The target is a bacterial DUF951 domain-containing protein: MKMKYKVNDIVTLKKGHPCGENKWEILRTGADIKLKCLGCDKIVWLTRLEFNKRIRKIQDKNGKFVSIVHYEPEDDE

The starting antibody Fv, with heavy (HC) and light (LC) chains each numbered sequentially: VH: EVQLVQSGAEVKKPGSSVKVSCKASGGNFRRSAFSWVRQAPGQGLEWMGVIITVNGDTNYAQKFQGRVTITADESTSTAYMELSSLRSEDTAVYYCARFGFQPPDDQSWGQGTLVTVSS VL: NFMLTQPHSVSESPGKTVTISCTRSSGNIRWSGIQWYQQRPGSAPTTVIYEHDKRLSGVPDRFSGSIDSSSNSASLTISGLKTEDEADYYCQSFEFFEYIVVFGGGTKLTVL

Predicted complex (target, then binder):
């Protein structure tokens, strides 16, 4: 099964960080996902299972946030 | 050095409402999460809910859902908690607190506000 | 939702060491920050430990915090116990992404 997200992707979650920000950089993928809140730089960890339940949008190459459900990562070029 | 100063003690009748204020000085009010916590006489700390000030998002403890409303006013740097349909068991000291998501900068508690509910 | 369970009371003599436990009922304690608060009678709580094991500025180094992932628990340890340490102590954690705050039931520390 092809993963839809990778290290350095910017995503949004079901709920944002309590600082008010909901943009997260993925720093590590694996059994656990390491995230950095782009509003306050706080590091948060989730299991892959919990992360997959909470992810909502991903930033594409043009900077637009699109739904993860319909996102197709670029694998050409 | 954030200071949280709460409004004064109140005496209320059953069935009425109370609104407690919490004025913040210092720190970044916009990027804060404010919790309200109460403590009945001789009892432990009980979390009531939180507001994220920048966007107004709230979450309330299930016990208080439907009776509590937490708001914030950025122009006055003040958070508010309103509890309706008061009962005698709502007699408690009510605290506002900043629970930091960038510790230690935002570990602050207000002085507490005694709310007494009696007939 | 989860619970944090603390002993109701602990006591120890001045100069000795006491440990107060805080057990999380579900969810991995490692990924949720544990805070510890001290509350003296008639006063608002004050923070002693944040993020498991970090002391707030001004807190004596005889206060320390730790976690044990195998038992899903946190501990507050006070060495060189002094009479001024007599207080109620609360642990606190989050369901972080649900914006839920949970307190333990509190532990009364008596210094005899």
């Amino acid at each position: 099964m092809k993963m839809k997200y990778k290290v350095n992707d910017i995503v949004t979650l079901k709920k944002g960080h309590p600082c008010g920000e909901n943009k997260w950089e993925i720093l590590r993928t694996g059994a656990d996902i390491k995230l950095k809140c782009l509003g306050c730089d706080k590091i948060v960890w989730l299991t892959r299972l919990e992360f997959n339940k909470r992810i909502r949008k991903i930033q594409d190459k043009n900077g637009k946030f699109v739904s993860i459900v319909h996102y197709e990562p670029e694998d050409d070029e | 050095e954030v200071q949280l100063v709460q409004s004064g003690a109140e005496v209320k009748k059953p069935g009425s409402s109370v609104k407690v204020s919490c004025k913040a000085s210092g720190g970044n009010f916009r990027r804060s999460a404010f919790s309200w916590v109460r403590q009945a006489p001789g009892q432990g700390l009980e979390w009531m809910g939180v507001i994220i000030t920048v966007n107004g998002d709230t979450n309330y403890a299930q016990k208080f859902q439907g009776r509590v409303t937490i708001t914030a006013d950025e122009s006055t740097s003040t958070a508010y908690m309103e509890l309706s349909s008061l009962r005698s068991e709502d007699t408690a000291v009510y605290y506002c607190a900043r629970f930091g998501f960038q510790p230690p900068d935002d570990q602050s508690w207000g002085q507490g506000t005694l709310v007494t509910v009696s007939s | 939702n989860f619970m944090l369970t603390q002993p109701h009371s602990v006591s120890e003599s001045p100069g000795k060491t006491v440990t107060i436990s805080c057990t999380r009922s579900s969810g991995n304690i490692r990924w949720s920050g544990i805070q510890w608060y001290q509350q003296r009678p008639g006063s608002a709580p004050t923070t002693v430990i944040y993020e498991h094991d970090k002391r707030l500025s001004g807190v004596p180094d005889r206060f320390s915090g730790s976690i044990d992932s195998s038992s899903n628990s946190a501990s507050l340890t006070i060495s060189g116990l002094k009479t001024e340490d007599e207080a109620d102590y609360y642990c606190q954690s989050f369901e972080f992404f649900e914006y839920i705050v949970v307190f333990g039931g509190g532990t009364k520390l008596t210094v005899l």

All structures and binding outcomes here are predicted, not measured.

The first candidate carries HC R31W in CDR-H1, where the arginine rests against target G39 and hydrogen-bonds to its backbone. Put simply, the binder is predicted to stick about as tightly as before. Tryptophan lies against target G20 instead, apparently an even trade. The starting design remains the reference.

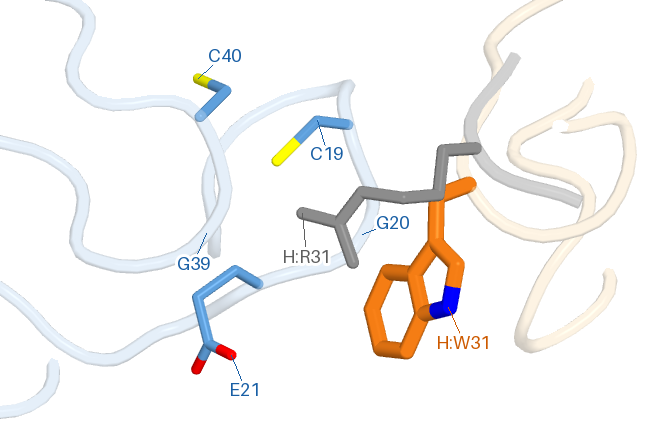
HC R31W near target C19, G20 and G39, with the old side chain gray, the new one orange and target residues blue. These views use one predicted model apiece and draw its polar contacts as dashes; some don't hold up in repeat predictions, and the text doesn't count them.

HC F101G removes a CDR-H3 ring that touches target P18. This variant shows far better predicted binding and becomes the reference. The pose shifts: HC Q102 hydrogen-bonds to the backbone of target G39, while HC P103 meets target K42 and HC D106 forms a salt bridge with it. Some LC contacts are lost. Glycine itself only grazes the target, so the ring probably kept its neighbors from settling in.

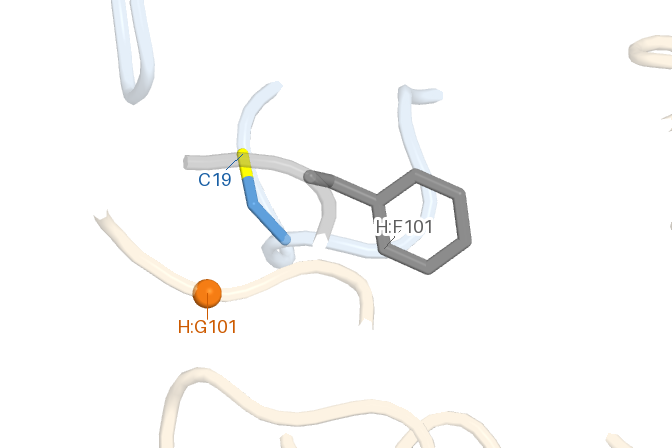
HC F101G beside target C19, with the old binder laid onto the new pose.

LC W31G removes a CDR-L1 side chain lying against target W45 and T47. Relative to the reference, predicted binding deteriorates. The backbone hydrogen bond to target W45 survives, which suggests that the ring's packing adds something the backbone alone cannot supply.

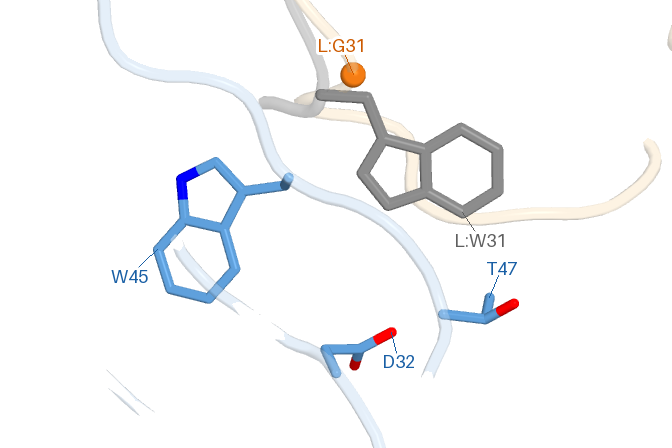
LC W31G with target D32, W45 and T47.

LC H52Y changes a CDR-L2 residue with no lasting target contact. The mutation is predicted to disfavor complex formation. Tyrosine makes no stable contact either, yet target K15 loses its hydrogen bond to the LC F97 backbone and its salt bridge to LC E98. The contacts do not explain this indirect effect.

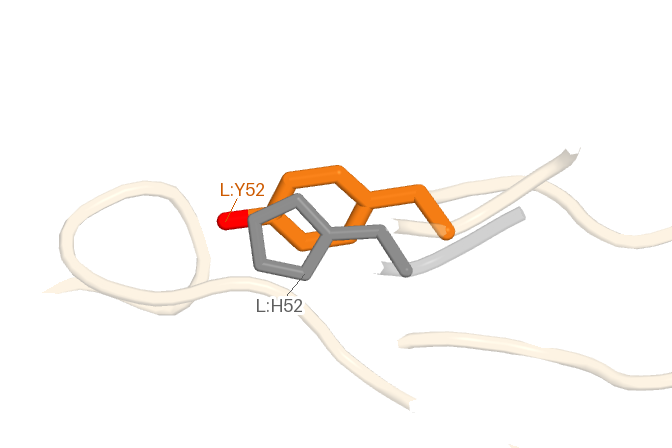
LC H52Y, with no target residue near enough to draw.

The next candidate pairs LC F96Y with LC F97R in CDR-L3. LC F96 touches target L13, G16, H17, P18, W24 and V44, while LC F97 lies against target L46, E50 and R54. Modelling says the pair greatly weakens the interface. No reliable pose emerges. Adding a hydroxyl and a charge to a largely nonpolar patch may be costly, but neither mutation can be blamed alone.

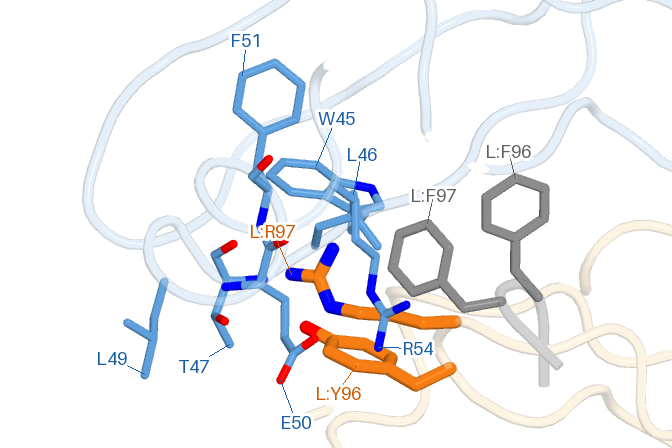
LC F96Y and F97R laid onto the reference pose, near target L46, E50 and R54.

LC Y99F removes the hydroxyl from a CDR-L3 tyrosine that touches target K15 and P18 and hydrogen-bonds to the backbone of target G16. Applied to the reference, it is predicted to disfavor binding. Phenylalanine keeps only the contact with target P18, so the hydroxyl probably pins the ring against this loop.

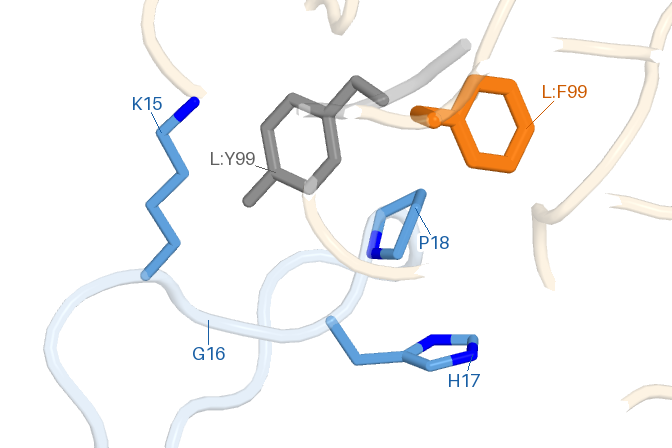
LC Y99F with target K15, G16, H17 and P18.

HC G101E and LC F96M come together, replacing the glycine that skims target C19, C40 and K42 and the ring that sits among target P18, W24 and V44. The binder is expected to stick far less tightly. With no dependable pose, the cause is uncertain. Glutamate may crowd CDR-H3 as phenylalanine seemed to, but methionine's share is unknown.

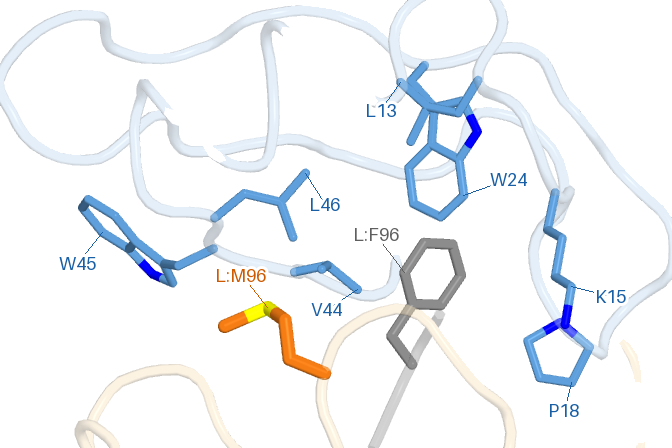
LC F96M laid onto the reference pose, near target L13, P18, W24 and V44.

HC D106R reverses the charge of the CDR-H3 aspartate paired with target K42. The variant shows poorer predicted binding. Arginine finds a hydrogen bond to the backbone of target C40, but the salt bridge goes, as does the packing of HC P103 against target K42. A positive side chain is likely a poor neighbor for that lysine.

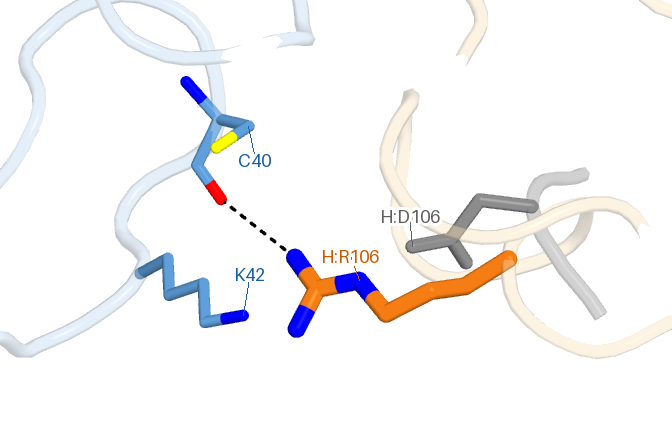
HC D106R with target C40 and K42.

LC Y99R returns to the tyrosine that engages target K15, G16 and P18. Against the reference, computed binding deteriorates sharply. Arginine keeps only target K15, placing two positive charges together, and LC E98 loses its salt bridge to that lysine. Repulsion on top of the missing ring and hydroxyl may explain why this costs more than phenylalanine.

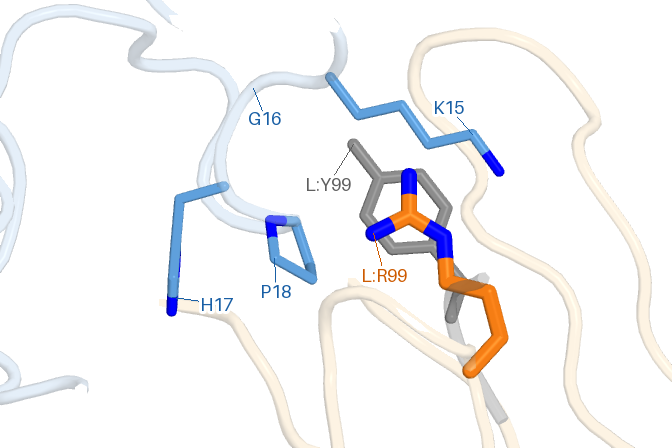
LC Y99R with target K15, G16, H17 and P18.

LC R30T shortens a CDR-L1 arginine that forms a salt bridge with target D32 and leans on target W45, though it also sits near the like charge of target R28. The mutation is predicted to strongly disfavor complex formation. Threonine hardly reaches target W45 and cannot make the salt bridge, losses that seem to outweigh any relief from repulsion.

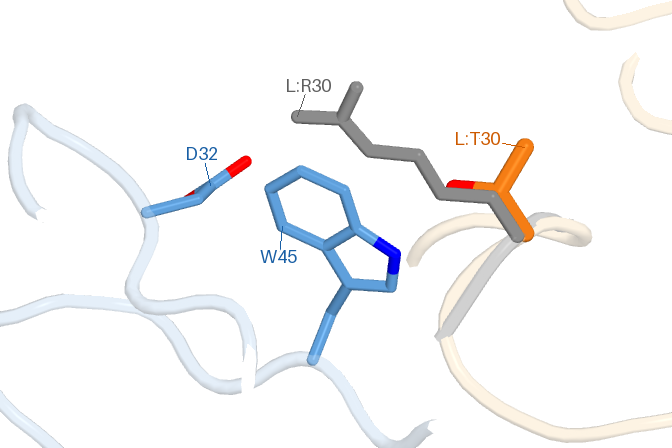
LC R30T with target D32 and W45.

HC G100D adds an acid to a CDR-H3 glycine whose backbone hydrogen-bonds to that of target C19. The model says this weakens the interface. The aspartate and LC E51 both form salt bridges with target K42, but HC D106 loses its own, and the backbone bond disappears. The new pairings apparently displace a better arrangement.

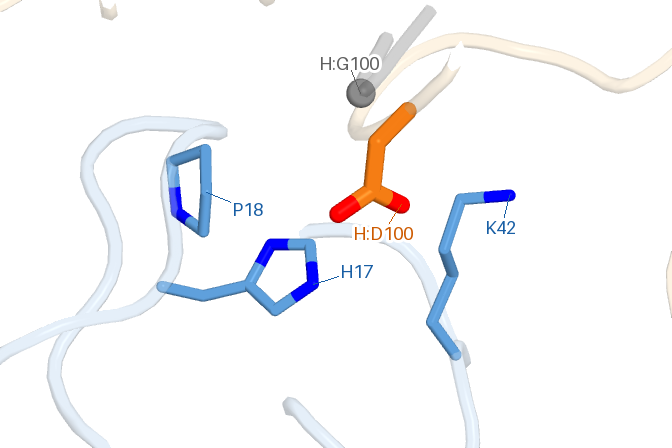
HC G100D with target H17, P18 and K42, the old binder laid onto the new pose.

LC F96I puts a smaller, branched side chain in place of the ring spanning target L13, G16, H17, P18, W24 and V44. Applied to the reference, it favors predicted binding and is carried forward. Isoleucine keeps target H17, P18 and V44, while LC F97 gains target L13, K15 and W24. The smaller residue probably lets the neighboring ring seat better, enough to offset the lost salt bridge between LC E98 and target K15.

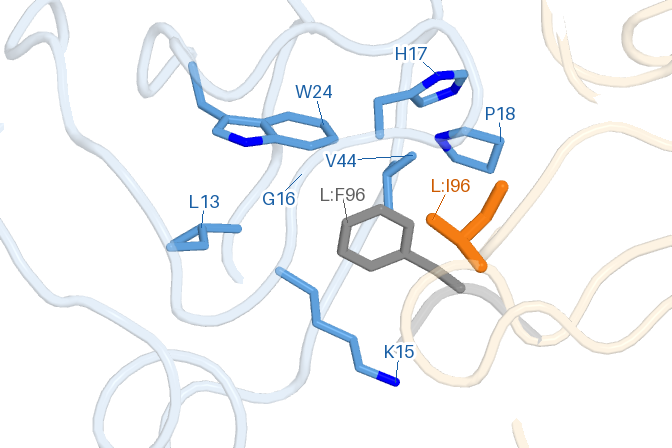
LC F96I with target L13, H17, P18, W24 and V44.

HC Q107Y in CDR-H3 and LC I34L in CDR-L1 change two residues that make no consistent target contact. The binder is predicted to stick more tightly, and both mutations join the reference. Tyrosine lies against target K42, and HC Q102 trades target C40 for C19 and G39, hydrogen-bonding to the C19 backbone. LC L34 still has no steady partner. A ring along the lysine's hydrocarbon stem is a plausible gain, but the leucine could help indirectly, and neither is tested alone.

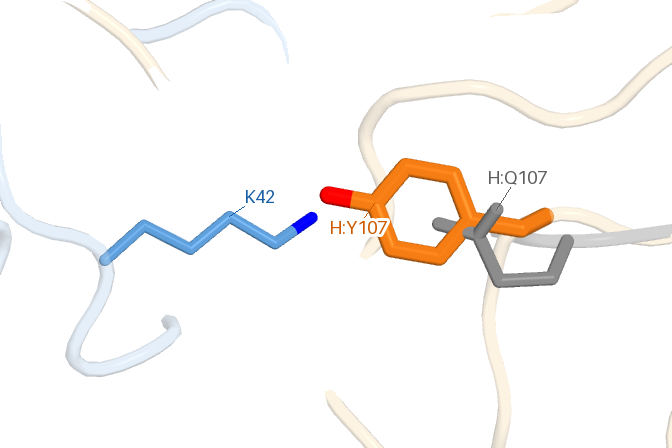
HC Q107Y with target K42.

LC G33Y places a large ring at a CDR-L1 glycine that just brushes target I43. The variant shows much poorer modelled binding. Tyrosine hydrogen-bonds to target H17 and touches target K42, but HC Q102 loses its hold on target C19. The added bulk may unseat CDR-H3 despite making contacts of its own.

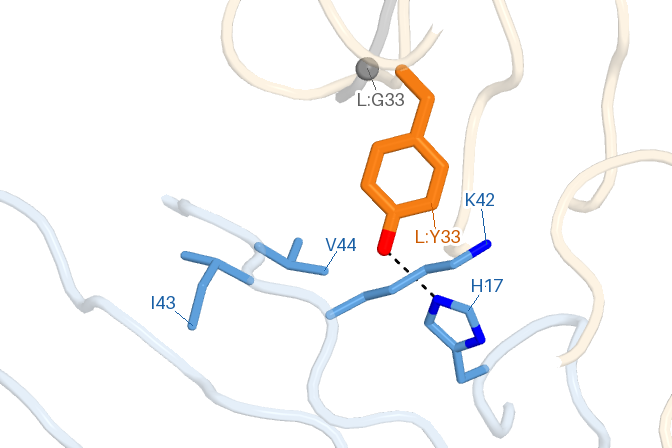
LC G33Y with target H17, K42, I43 and V44, the old binder laid onto the new pose.

HC G101L is combined with LC R30K, altering the glycine near target C19, C40 and K42 and the arginine on target D32 and W45. Relative to the reference, predicted binding falls steeply. Leucine touches target P18 and C19, while HC Q102 loses target C19 and G39. Lysine keeps target W45 but not the salt bridge. Both changes echo earlier results at these positions, and either or both could be responsible.

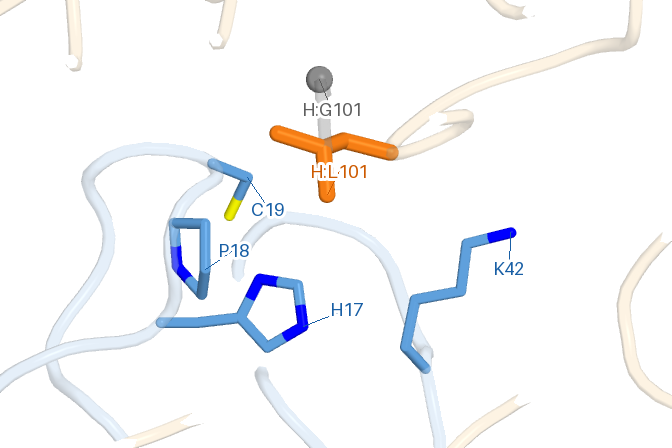
HC G101L with target H17, P18, C19 and K42.

HC R31Q and LC F97W replace an arginine now only skirting target C19 and G20, and a ring surrounded by target L13, K15, W24, V44, L46 and R54. The pair is predicted to heavily disfavor complex formation. No trustworthy pose results. Since HC position 31 tolerates tryptophan in the starting design, overfilling the site around LC F97 is the likelier cause, though it is not isolated.

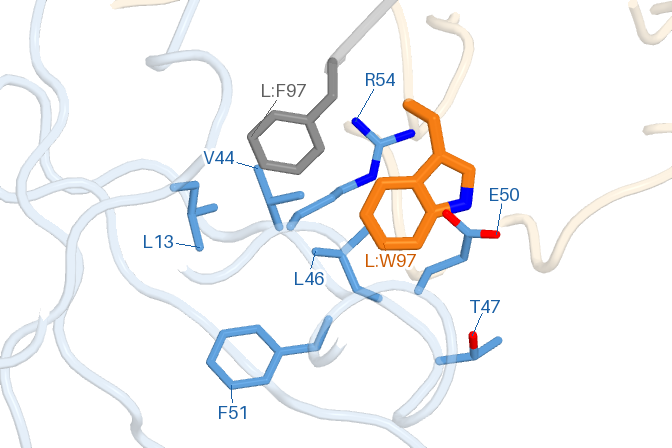
LC F97W laid onto the reference pose, near target L13, V44, L46 and R54.

The best design overall carries HC F101G, HC Q107Y, LC I34L and LC F96I, and is predicted to bind far better than the start: VH: EVQLVQSGAEVKKPGSSVKVSCKASGGNFRRSAFSWVRQAPGQGLEWMGVIITVNGDTNYAQKFQGRVTITADESTSTAYMELSSLRSEDTAVYYCARFGGQPPDDYSWGQGTLVTVSS VL: NFMLTQPHSVSESPGKTVTISCTRSSGNIRWSGLQWYQQRPGSAPTTVIYEHDKRLSGVPDRFSGSIDSSSNSASLTISGLKTEDEADYYCQSFEIFEYIVVFGGGTKLTVL

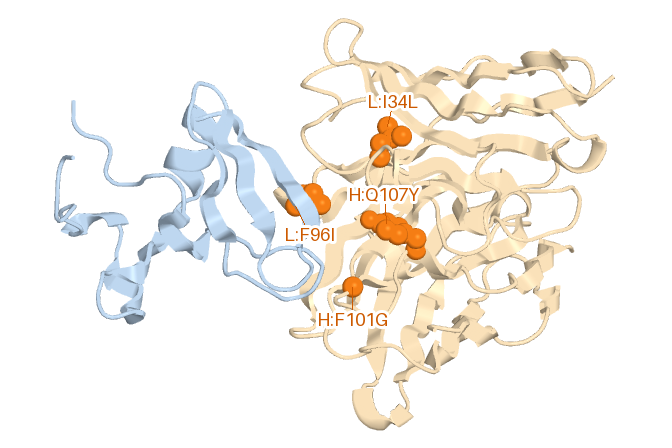
The final complex, with the target pale blue, the binder pale orange and side chains that differ from the start as orange spheres.

Against this target, the predictions favor a closely fitted, largely nonpolar CDR-L3. LC I96 covers target H17, P18 and V44, leaving LC F97 the patch around target L13, W24 and L46. LC Y99 supplies a ring for target P18 and a hydroxyl for the backbone of target G16. In CDR-L1, they favor LC R30 pairing with target D32 and the broad ring of LC W31 against target W45.

In CDR-H3, they favor glycine at HC 100 and 101, which appears to let the backbone and HC Q102 reach target C19. Target K42 is best met by an acid at HC 106, and perhaps a tyrosine at HC 107, a gain seen only alongside LC L34. The predictions argue against bulk at these glycines or at LC G33, against positive charge facing target K15 or K42, and, less certainly, against charged or larger residues at LC 97. A new contact is no guarantee of better predicted binding when it costs the contacts around it.